# Nanobody variants against BlaI

The target is the transcriptional regulator BlaI from Actinomycetota.

Target sequence: MFGDLEQAVMDVLWASPTAMSVRDVQAALANDRELAYTTVMTVMDRLAKKGQVTRELDGRAWQYRPSRTWVQMVANEIVGILSNGTPEQARAVLEAVHERVG

Starting nanobody, numbered sequentially along the chain: EVQLVESGGGLVQPGGSLRLSCAASDYISSFNTMGWYRQAPGKGREFVAAIIQHTYLKYADSVKGRFTISRDNSKNTVYLQMNSLRAEDTAVYYCAAQKDRDPEYDYWGQGTQVTVSS

The two are predicted to dock like this:
């Protein structure tokens, strides 16, 4: 689960077909959030330390992308929720989810 | 089923302009990201431009300042205005769209040929 700003950053990265620099993410968020460069950088570094994003140096700027797709991340969260129940309960929930989504 | 149809390609002289259109069969507001890629003969597909999360415009360095991506929600169409065209811009141009929060595009058009030749 992500904090508010972490979620906003991840949503930008999942929407991007290319890796993004801190400047790219700052600009992408500017319509809704006027954030300092260092604030965005700190969040992206924190996400990298948590393993939520990977980064590669491209020229002189780090380029970030998600470590997992949105589908993979959501699936992991669902598994975590289901682990609170018995295996029988987990299977019953999965059957119910399948019926609802088709 | 979502369909993307490109148009507006053609033959143009160096320094000329073309405007590509990508018409979508669904509301373009339902796509998280839409963009343009191109593929020259014997080369891989390369990123050109995208509208990310509805509003953020990103361009490849090779086209920055010459190409402009835009959209018209009322026409369900994304455009690529190409100015100051060069021979190296010759390629098949593809429109692509992403519905959800995944970095991969879900939908691709069939492409439109752009040829820049004197």
């Amino acid at each position: 689960m992500f904090g508010d700003l972490e979620q906003a950053v991840m949503d930008v990265l999942w929407a991007s077909p290319t890796a993004m620099s801190v400047r790219d993410v700052q600009a992408a968020l500017a319509n809704d959030r006027e954030l300092a460069y260092t604030t965005v950088m700190t969040v992206m570094d924190r996400l990298a330390k948590k393993g939520q994003v990977t980064r590669e140096l491209d020229g002189r700027a780090w380029q970030y992308r998600p470590s997992r797709t949105w589908v993979q991340m959501v699936a992991n969260e669902i598994v975590g929720i289901l682990s609170n129940g018995t295996p029988e309960q987990a299977r019953a929930v999965l059957e119910a989810v399948h019926e609802r989504v088709g | 089923e979502v369909q993307l149809v490109e148009s507006g390609g053609g033959l143009v002289q160096p320094g000329g302009s073309l405007r590509l259109s990508c018409a979508a069969s669904d509301y373009i507001s339902s796509f998280n990201t839409m963009g343009w890629y191109r593929q020259a003969p014997g080369k891989g597909r390369e990123f050109v431009a995208a509208i990310i999360q509805h509003t953020y415009l990103k361009y490849a360095d090779s086209v920055k300042g010459r190409f402009t991506i835009s959209r018209d929600n009322s026409k369900n169409t994304v455009y690529l205005q190409m100015n100051s065209l060069r021979a190296e811009d010759t390629a098949v141009y593809y429109c692509a769209a992403q519905k959800d929060r995944d970095p991969e595009y879900d939908y691709w058009g069939q492409g439109t040929q752009v040829t820049v030749s004197s």

All structures and outcomes here are computed predictions, not measurements.

## Variant 1

The model places K to H at position 58 (CDR2), with R to L at position 101 (CDR3), below the starting sequence. Binder H58 keeps a hydrogen bond to target T18 but loses lysine's bond to the A19 backbone and its salt bridge with D24. Binder L101 trades a salt bridge with target D11 for packing on W14 and A15. Either lost charge pair could be responsible.

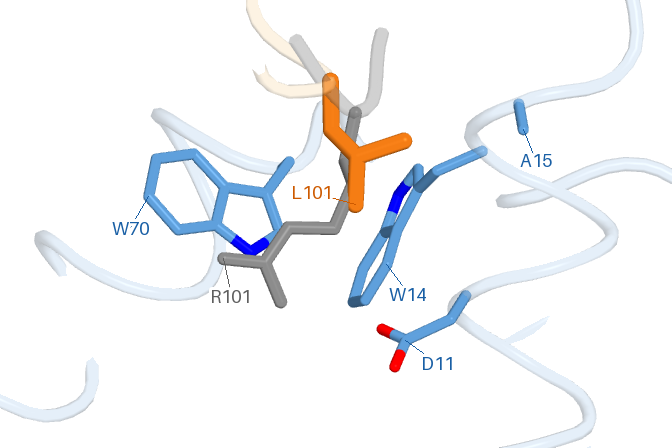
R to L at position 101 near target D11, W14, A15 and W70, with the old side chain gray, the new one orange and target residues blue. The close-ups each come from a single predicted structure, whose polar contacts are dashed; the text follows the consensus of the predictions, so the two can differ.

## Variant 2

Q to L at position 53 (CDR2) and Y to F at position 105 (CDR3) register a rise in predicted affinity. Position 53 still packs on target V12 and A15, and position 105 on P17. Both substitutions remove polar groups beside nonpolar surface, but the unchanged contacts do not explain the gain. This becomes the parent sequence.

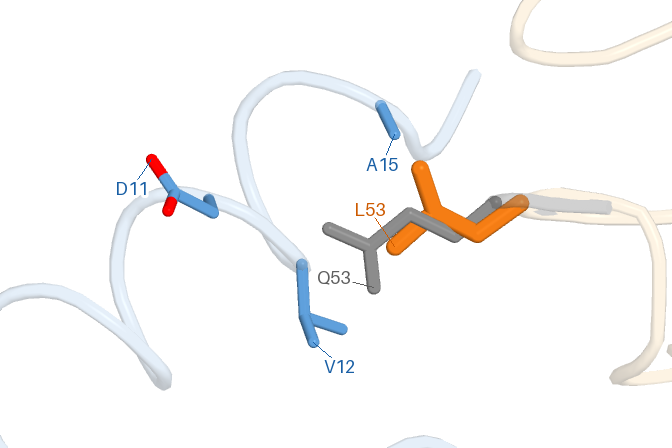
Q to L at position 53, with target D11, V12 and A15.

## Variant 3

Per the model, L to Q at position 53 with Q to Y at position 98 (CDR3) probably lowers affinity. Binder Q53 adds a hydrogen bond to the target D11 backbone, and Y98 bonds to the backbone of A15 as well as W14. However, binder R101 loses its backbone bond with target W70. The added bonds do not guarantee a gain, and the parent sequence stays.

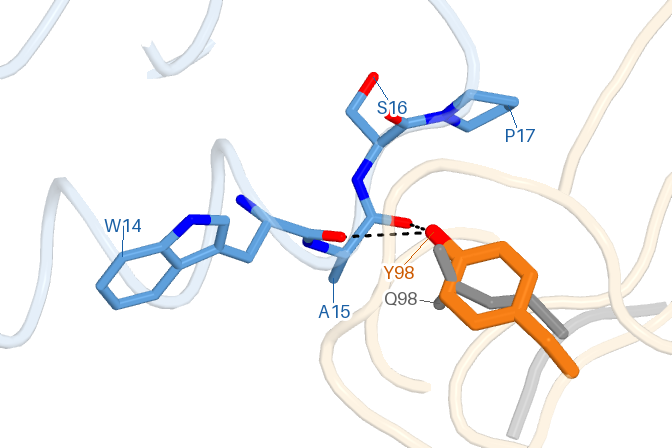
Q to Y at position 98, with target W14, A15, S16 and P17.

## Variant 4

Predicted affinity after K to H at position 58 and D to T at position 102 (CDR3) is reduced. Binder H58 again loses the links to target A19 and D24, while T102 only grazes W14 and T69, where aspartate packed on T69. The repeat suggests that histidine, shorter and mostly neutral, replaces lysine poorly, though it is never tested alone.

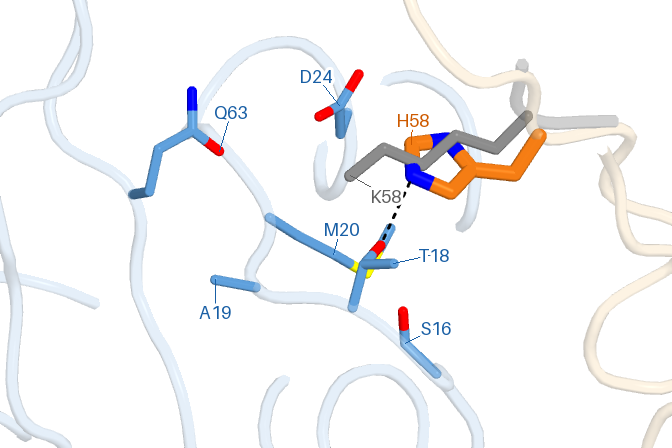
K to H at position 58, with target T18, A19, M20 and D24.

## Variant 5

For Q to P at position 98, the bottom line is poorer predicted binding. Glutamine bonds to the target W14 backbone and packs on A15, whereas proline makes no lasting contact. Binder R101 also loses its backbone bond with target W70. Proline cannot donate a hydrogen bond and may distort the loop.

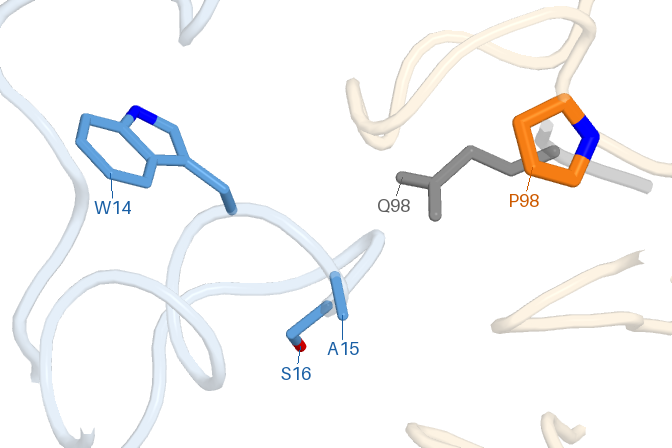
Q to P at position 98, with target W14, A15 and S16.

## Variant 6

Computed binding is tighter with D to Y at position 100 (CDR3). Aspartate has no stable contact, but tyrosine hydrogen-bonds to target D11 and packs on D11, W14 and W70. An aromatic ring with a hydroxyl plausibly suits this patch of tryptophans and acid better than another negative charge. Nearby, the backbone bond of binder R101 moves from target W70 to W14, and R101 gains packing on P17. This is the new parent sequence.

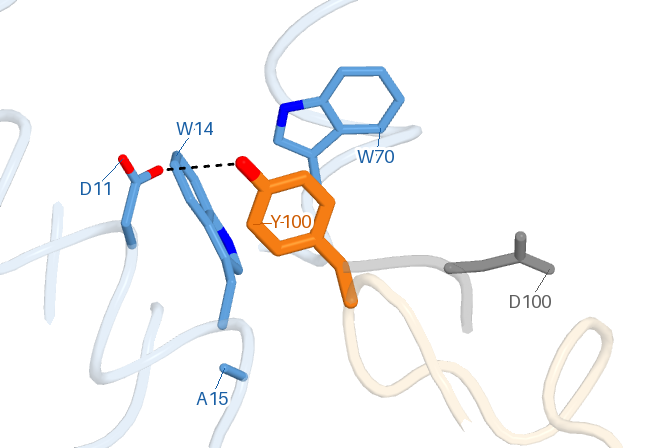
D to Y at position 100, with target D11, W14, A15 and W70.

## Variant 7

Y to F at position 100 with D to H at position 102 is predicted to fall below the parent sequence. Binder F100 holds none of tyrosine's contacts, and R101 returns to target W70. Binder H102 packs on target T69, which aspartate only brushes in the parent. The hydroxyl may help seat the ring, but the histidine could also shift the loop.

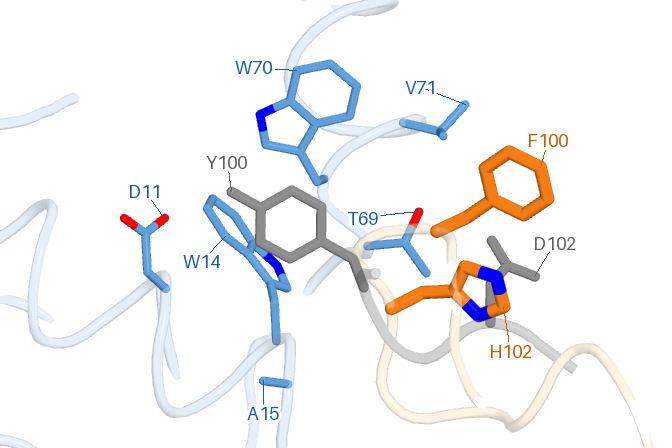
Y to F at position 100 and D to H at position 102, with target D11, W14, T69 and W70.

## Variant 8

T to I at position 33 (CDR1) and D to W at position 102 bring a steep drop in predicted affinity. The model finds no reliable binding arrangement, so there are no new contacts to read. Binder T33 normally hydrogen-bonds to the target A15 backbone, which isoleucine's side chain cannot do. Tryptophan also adds considerable bulk.

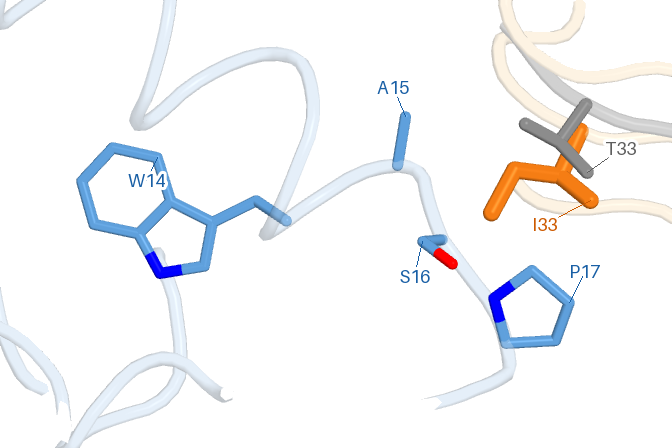
T to I at position 33, laid onto the parent's pose, with target W14, A15, S16 and P17.

## Variant 9

According to the model, T to I at position 33 with D to F at position 102 probably lowers affinity sharply. Again the binder cannot be placed with confidence. This variant and the previous one both remove the threonine hydroxyl and put an aromatic ring at 102, so the two possible causes remain entangled.

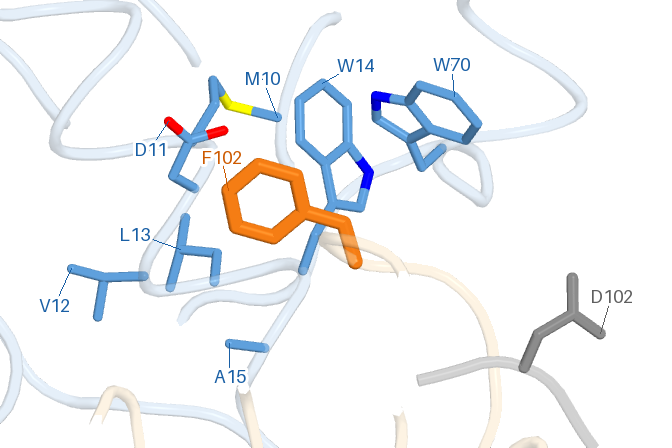
D to F at position 102, laid onto the parent's pose, with target D11, W14, A15 and W70.

## Variant 10

After L to P at position 57 (CDR2) and Q to F at position 98, predicted affinity is improved. Neither residue at 57 has a persistent target contact. Binder F98 replaces a hydrogen bond to the target A15 backbone with packing across A15, S16 and P17, and binder K58 gains packing on target D24. The ring plausibly covers this small-residue surface well, although proline may contribute by stiffening CDR2. Both substitutions enter the parent sequence.

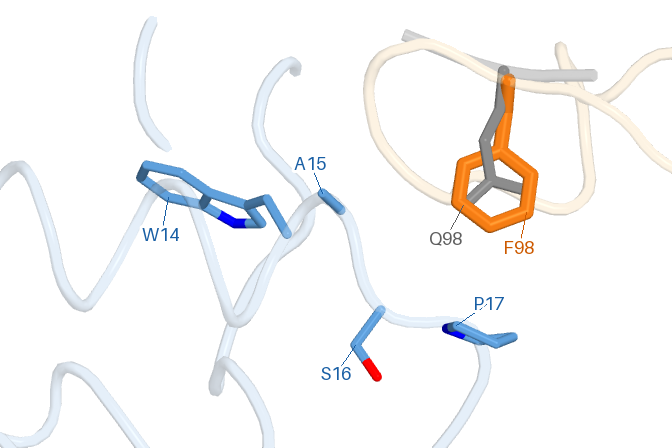
Q to F at position 98, with target W14, A15, S16 and P17.

## Variant 11

F to E at position 98 comes out with much poorer predicted binding. Glutamate only skims target A15, and binder Y100 loses its hold on target D11, W14 and W70. A hydrogen bond gained between binder T55 and target N31 does not compensate. A charge seems ill suited here, and the F98 ring may also support its CDR3 neighbors.

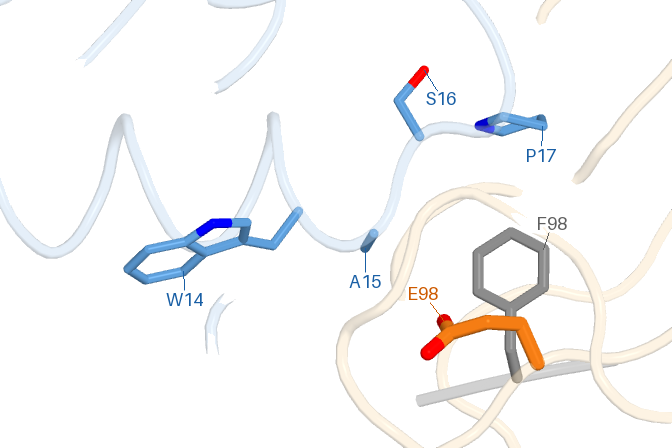
F to E at position 98, with target W14, A15, S16 and P17.

## Variant 12

The computation gives weaker binding for F to Y at position 98 with Y to N at position 100. Binder Y98 bonds to the target A15 backbone and packs on A15, but no longer covers S16 and P17. Binder N100 keeps the packing on target W14 and W70 without the D11 hydrogen bond. Either loss could matter.

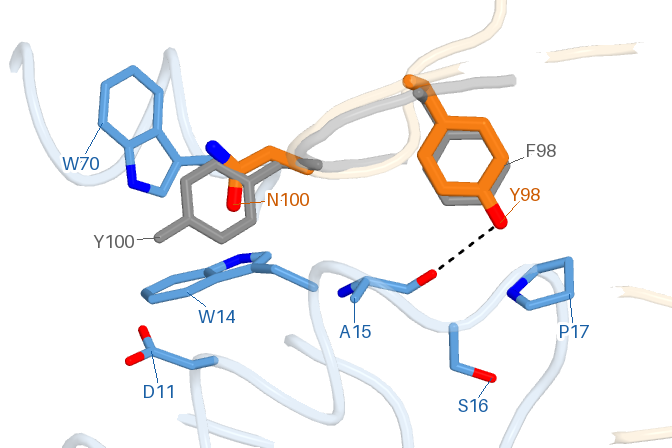
F to Y at position 98 and Y to N at position 100, with target D11, W14, A15, P17 and W70.

## Variant 13

The model ranks D to R at position 102 far below the parent sequence. Aspartate packs on target T69, whereas arginine finds no steady partner. Binder R101 loses its backbone bond with target W14, and F105 loses its packing on V71. A long, positive side chain may disturb the shape of CDR3.

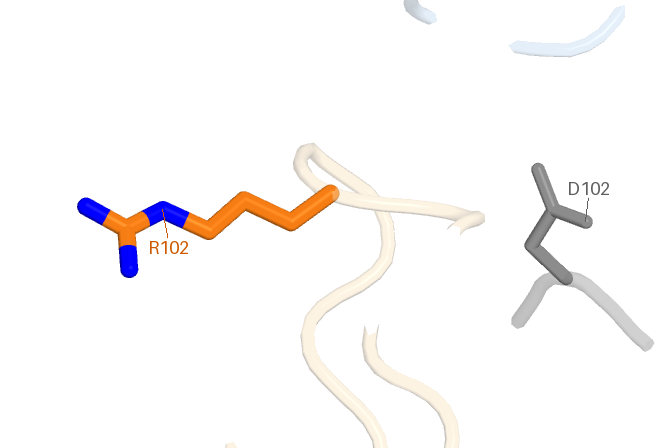
D to R at position 102, with the old binder laid onto the new pose and no target residue close enough to draw.

## Variant 14

R to N at position 101 sends predicted affinity sharply down. Asparagine keeps the backbone bond with target W14, packs on it and bonds to the S16 backbone, but gives up arginine's packing on P17. Binder I52 also loses target P17, F98 loses A15, and Y100 loses its bond to D11. Arginine's long chain may help hold these contacts together.

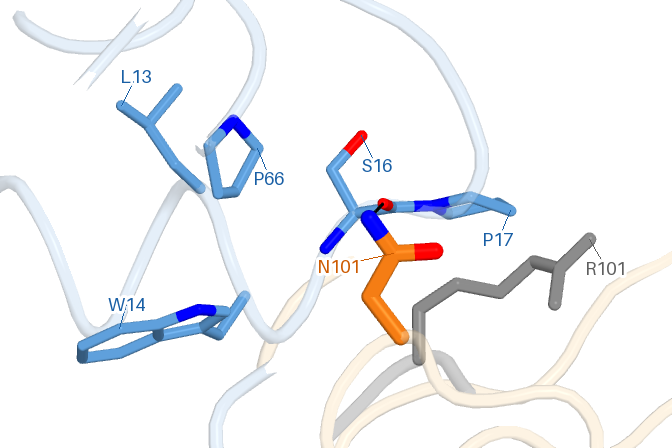
R to N at position 101, with target W14, S16 and P17.

## Variant 15

Per the model, N to M at position 32 (CDR1) with F to L at position 98 probably weakens affinity greatly. Position 32 makes only marginal contact with target A15, before and after. Binder L98 packs on target A15 but misses S16 and P17. Hydrophobicity alone may not replace the ring's reach, though methionine's effect is not isolated.

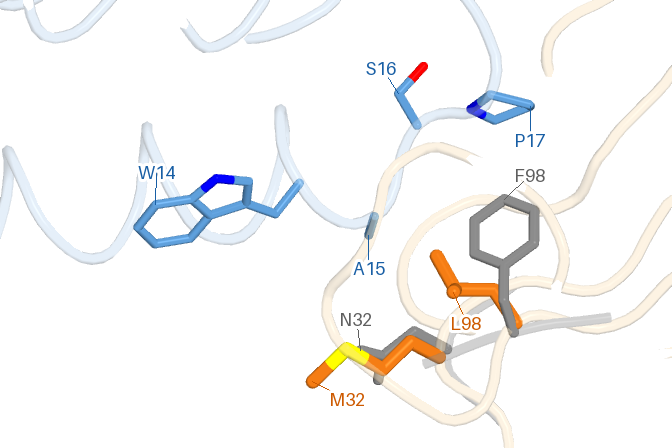
F to L at position 98 and N to M at position 32, with target W14, A15, S16 and P17.

## Variant 16

Predicted affinity after L to Q at position 53 and Y to N at position 100 is about unchanged. Binder Q53 still packs on target V12 and A15, and N100 on W14 and W70. The hydrogen bond to target D11 and binder D102's packing on target T69 disappear, so neither seems essential here. This also points toward Y98 as the likelier liability in variants 3 and 12. The parent sequence stays.

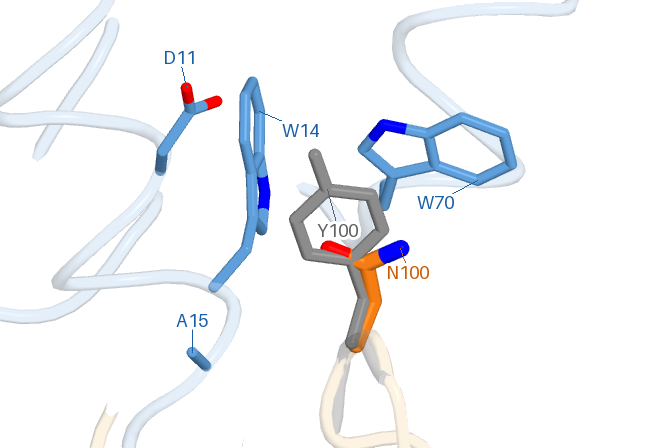
Y to N at position 100, with target D11, W14, A15 and W70.

## Variant 17

The bottom line on D to N at position 102 with F to I at position 105 is poorer predicted binding. The parent's residues pack on target T69 and V71 respectively, and neither replacement keeps a stable contact. Binder D61 also comes close to target D58, a potentially repulsive pairing. The contributions cannot be separated.

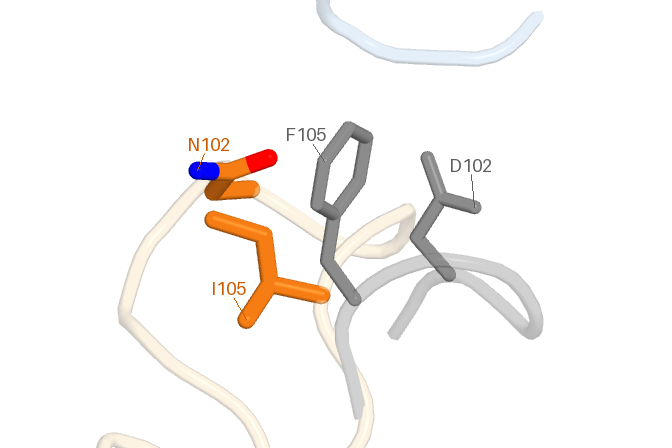
D to N at position 102 and F to I at position 105, with the old binder laid onto the new pose and no target residue close enough to draw.

## Variant 18

Computed binding is much weaker with A to I at position 50 (CDR2) and F to W at position 105. The larger residues keep their respective contacts with target P17 and V71. Yet binder I52 loses packing on target P17, L53 on A15 and K58 on D24. Extra bulk at either site may push CDR2 out of place.

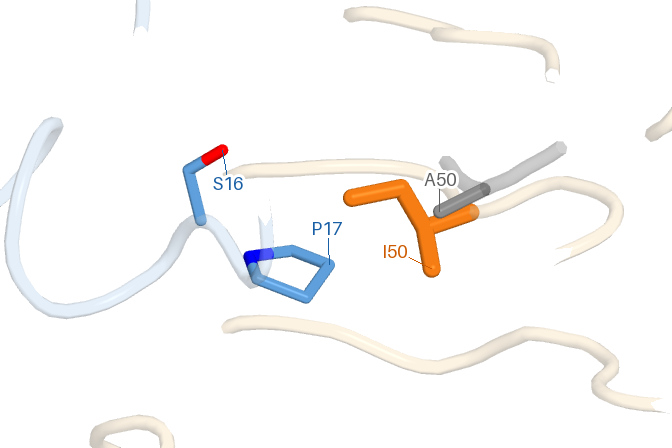
A to I at position 50, with target S16 and P17.

## The final design

Variant 10 is the best overall, with a confidently modelled interface and far better predicted binding than the start. It carries Q to L at position 53, L to P at position 57, Q to F at position 98, D to Y at position 100 and Y to F at position 105.

Final sequence: EVQLVESGGGLVQPGGSLRLSCAASDYISSFNTMGWYRQAPGKGREFVAAIILHTYPKYADSVKGRFTISRDNSKNTVYLQMNSLRAEDTAVYYCAAFKYRDPEFDYWGQGTQVTVSS

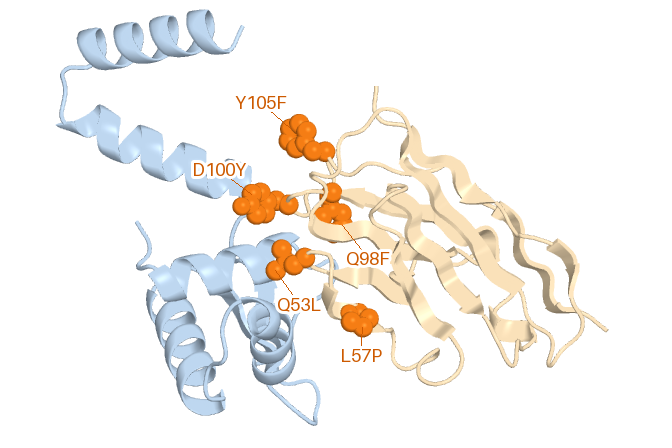
The final complex, with the target pale blue, the binder pale orange and side chains that differ from the start as orange spheres.

## What the predictions favor

The interface centers on target W14 to T18, where a helix ends in a loop. The predictions favor nonpolar cover here from binder F47 in the framework, a small A50, I52 and especially F98, whose ring spans target A15 to P17. Binder T33 supplies a hydrogen bond to the target A15 backbone, and the long R101 rests on P17.

On one flank, target D24 pairs with binder K58 and the hydroxyl of Y56, whose ring packs on target M20, A27 and A28. On the other, target D11, W14 and W70 favor tyrosine over aspartate at binder position 100. Asparagine there appears tolerable alongside glutamine at 53. Binder D102 and F105 complete the edge at target T69 and V71.

The clearest substitutions to avoid, each tested alone, are proline or glutamate at 98, asparagine at 101 and arginine at 102. Paired substitutions also caution against histidine at 58, isoleucine at 33, tyrosine or leucine at 98, and added bulk at 50, 102 or 105. Overall, the predictions favor well-fitted packing and an undisturbed CDR3 over simply adding hydrogen bonds.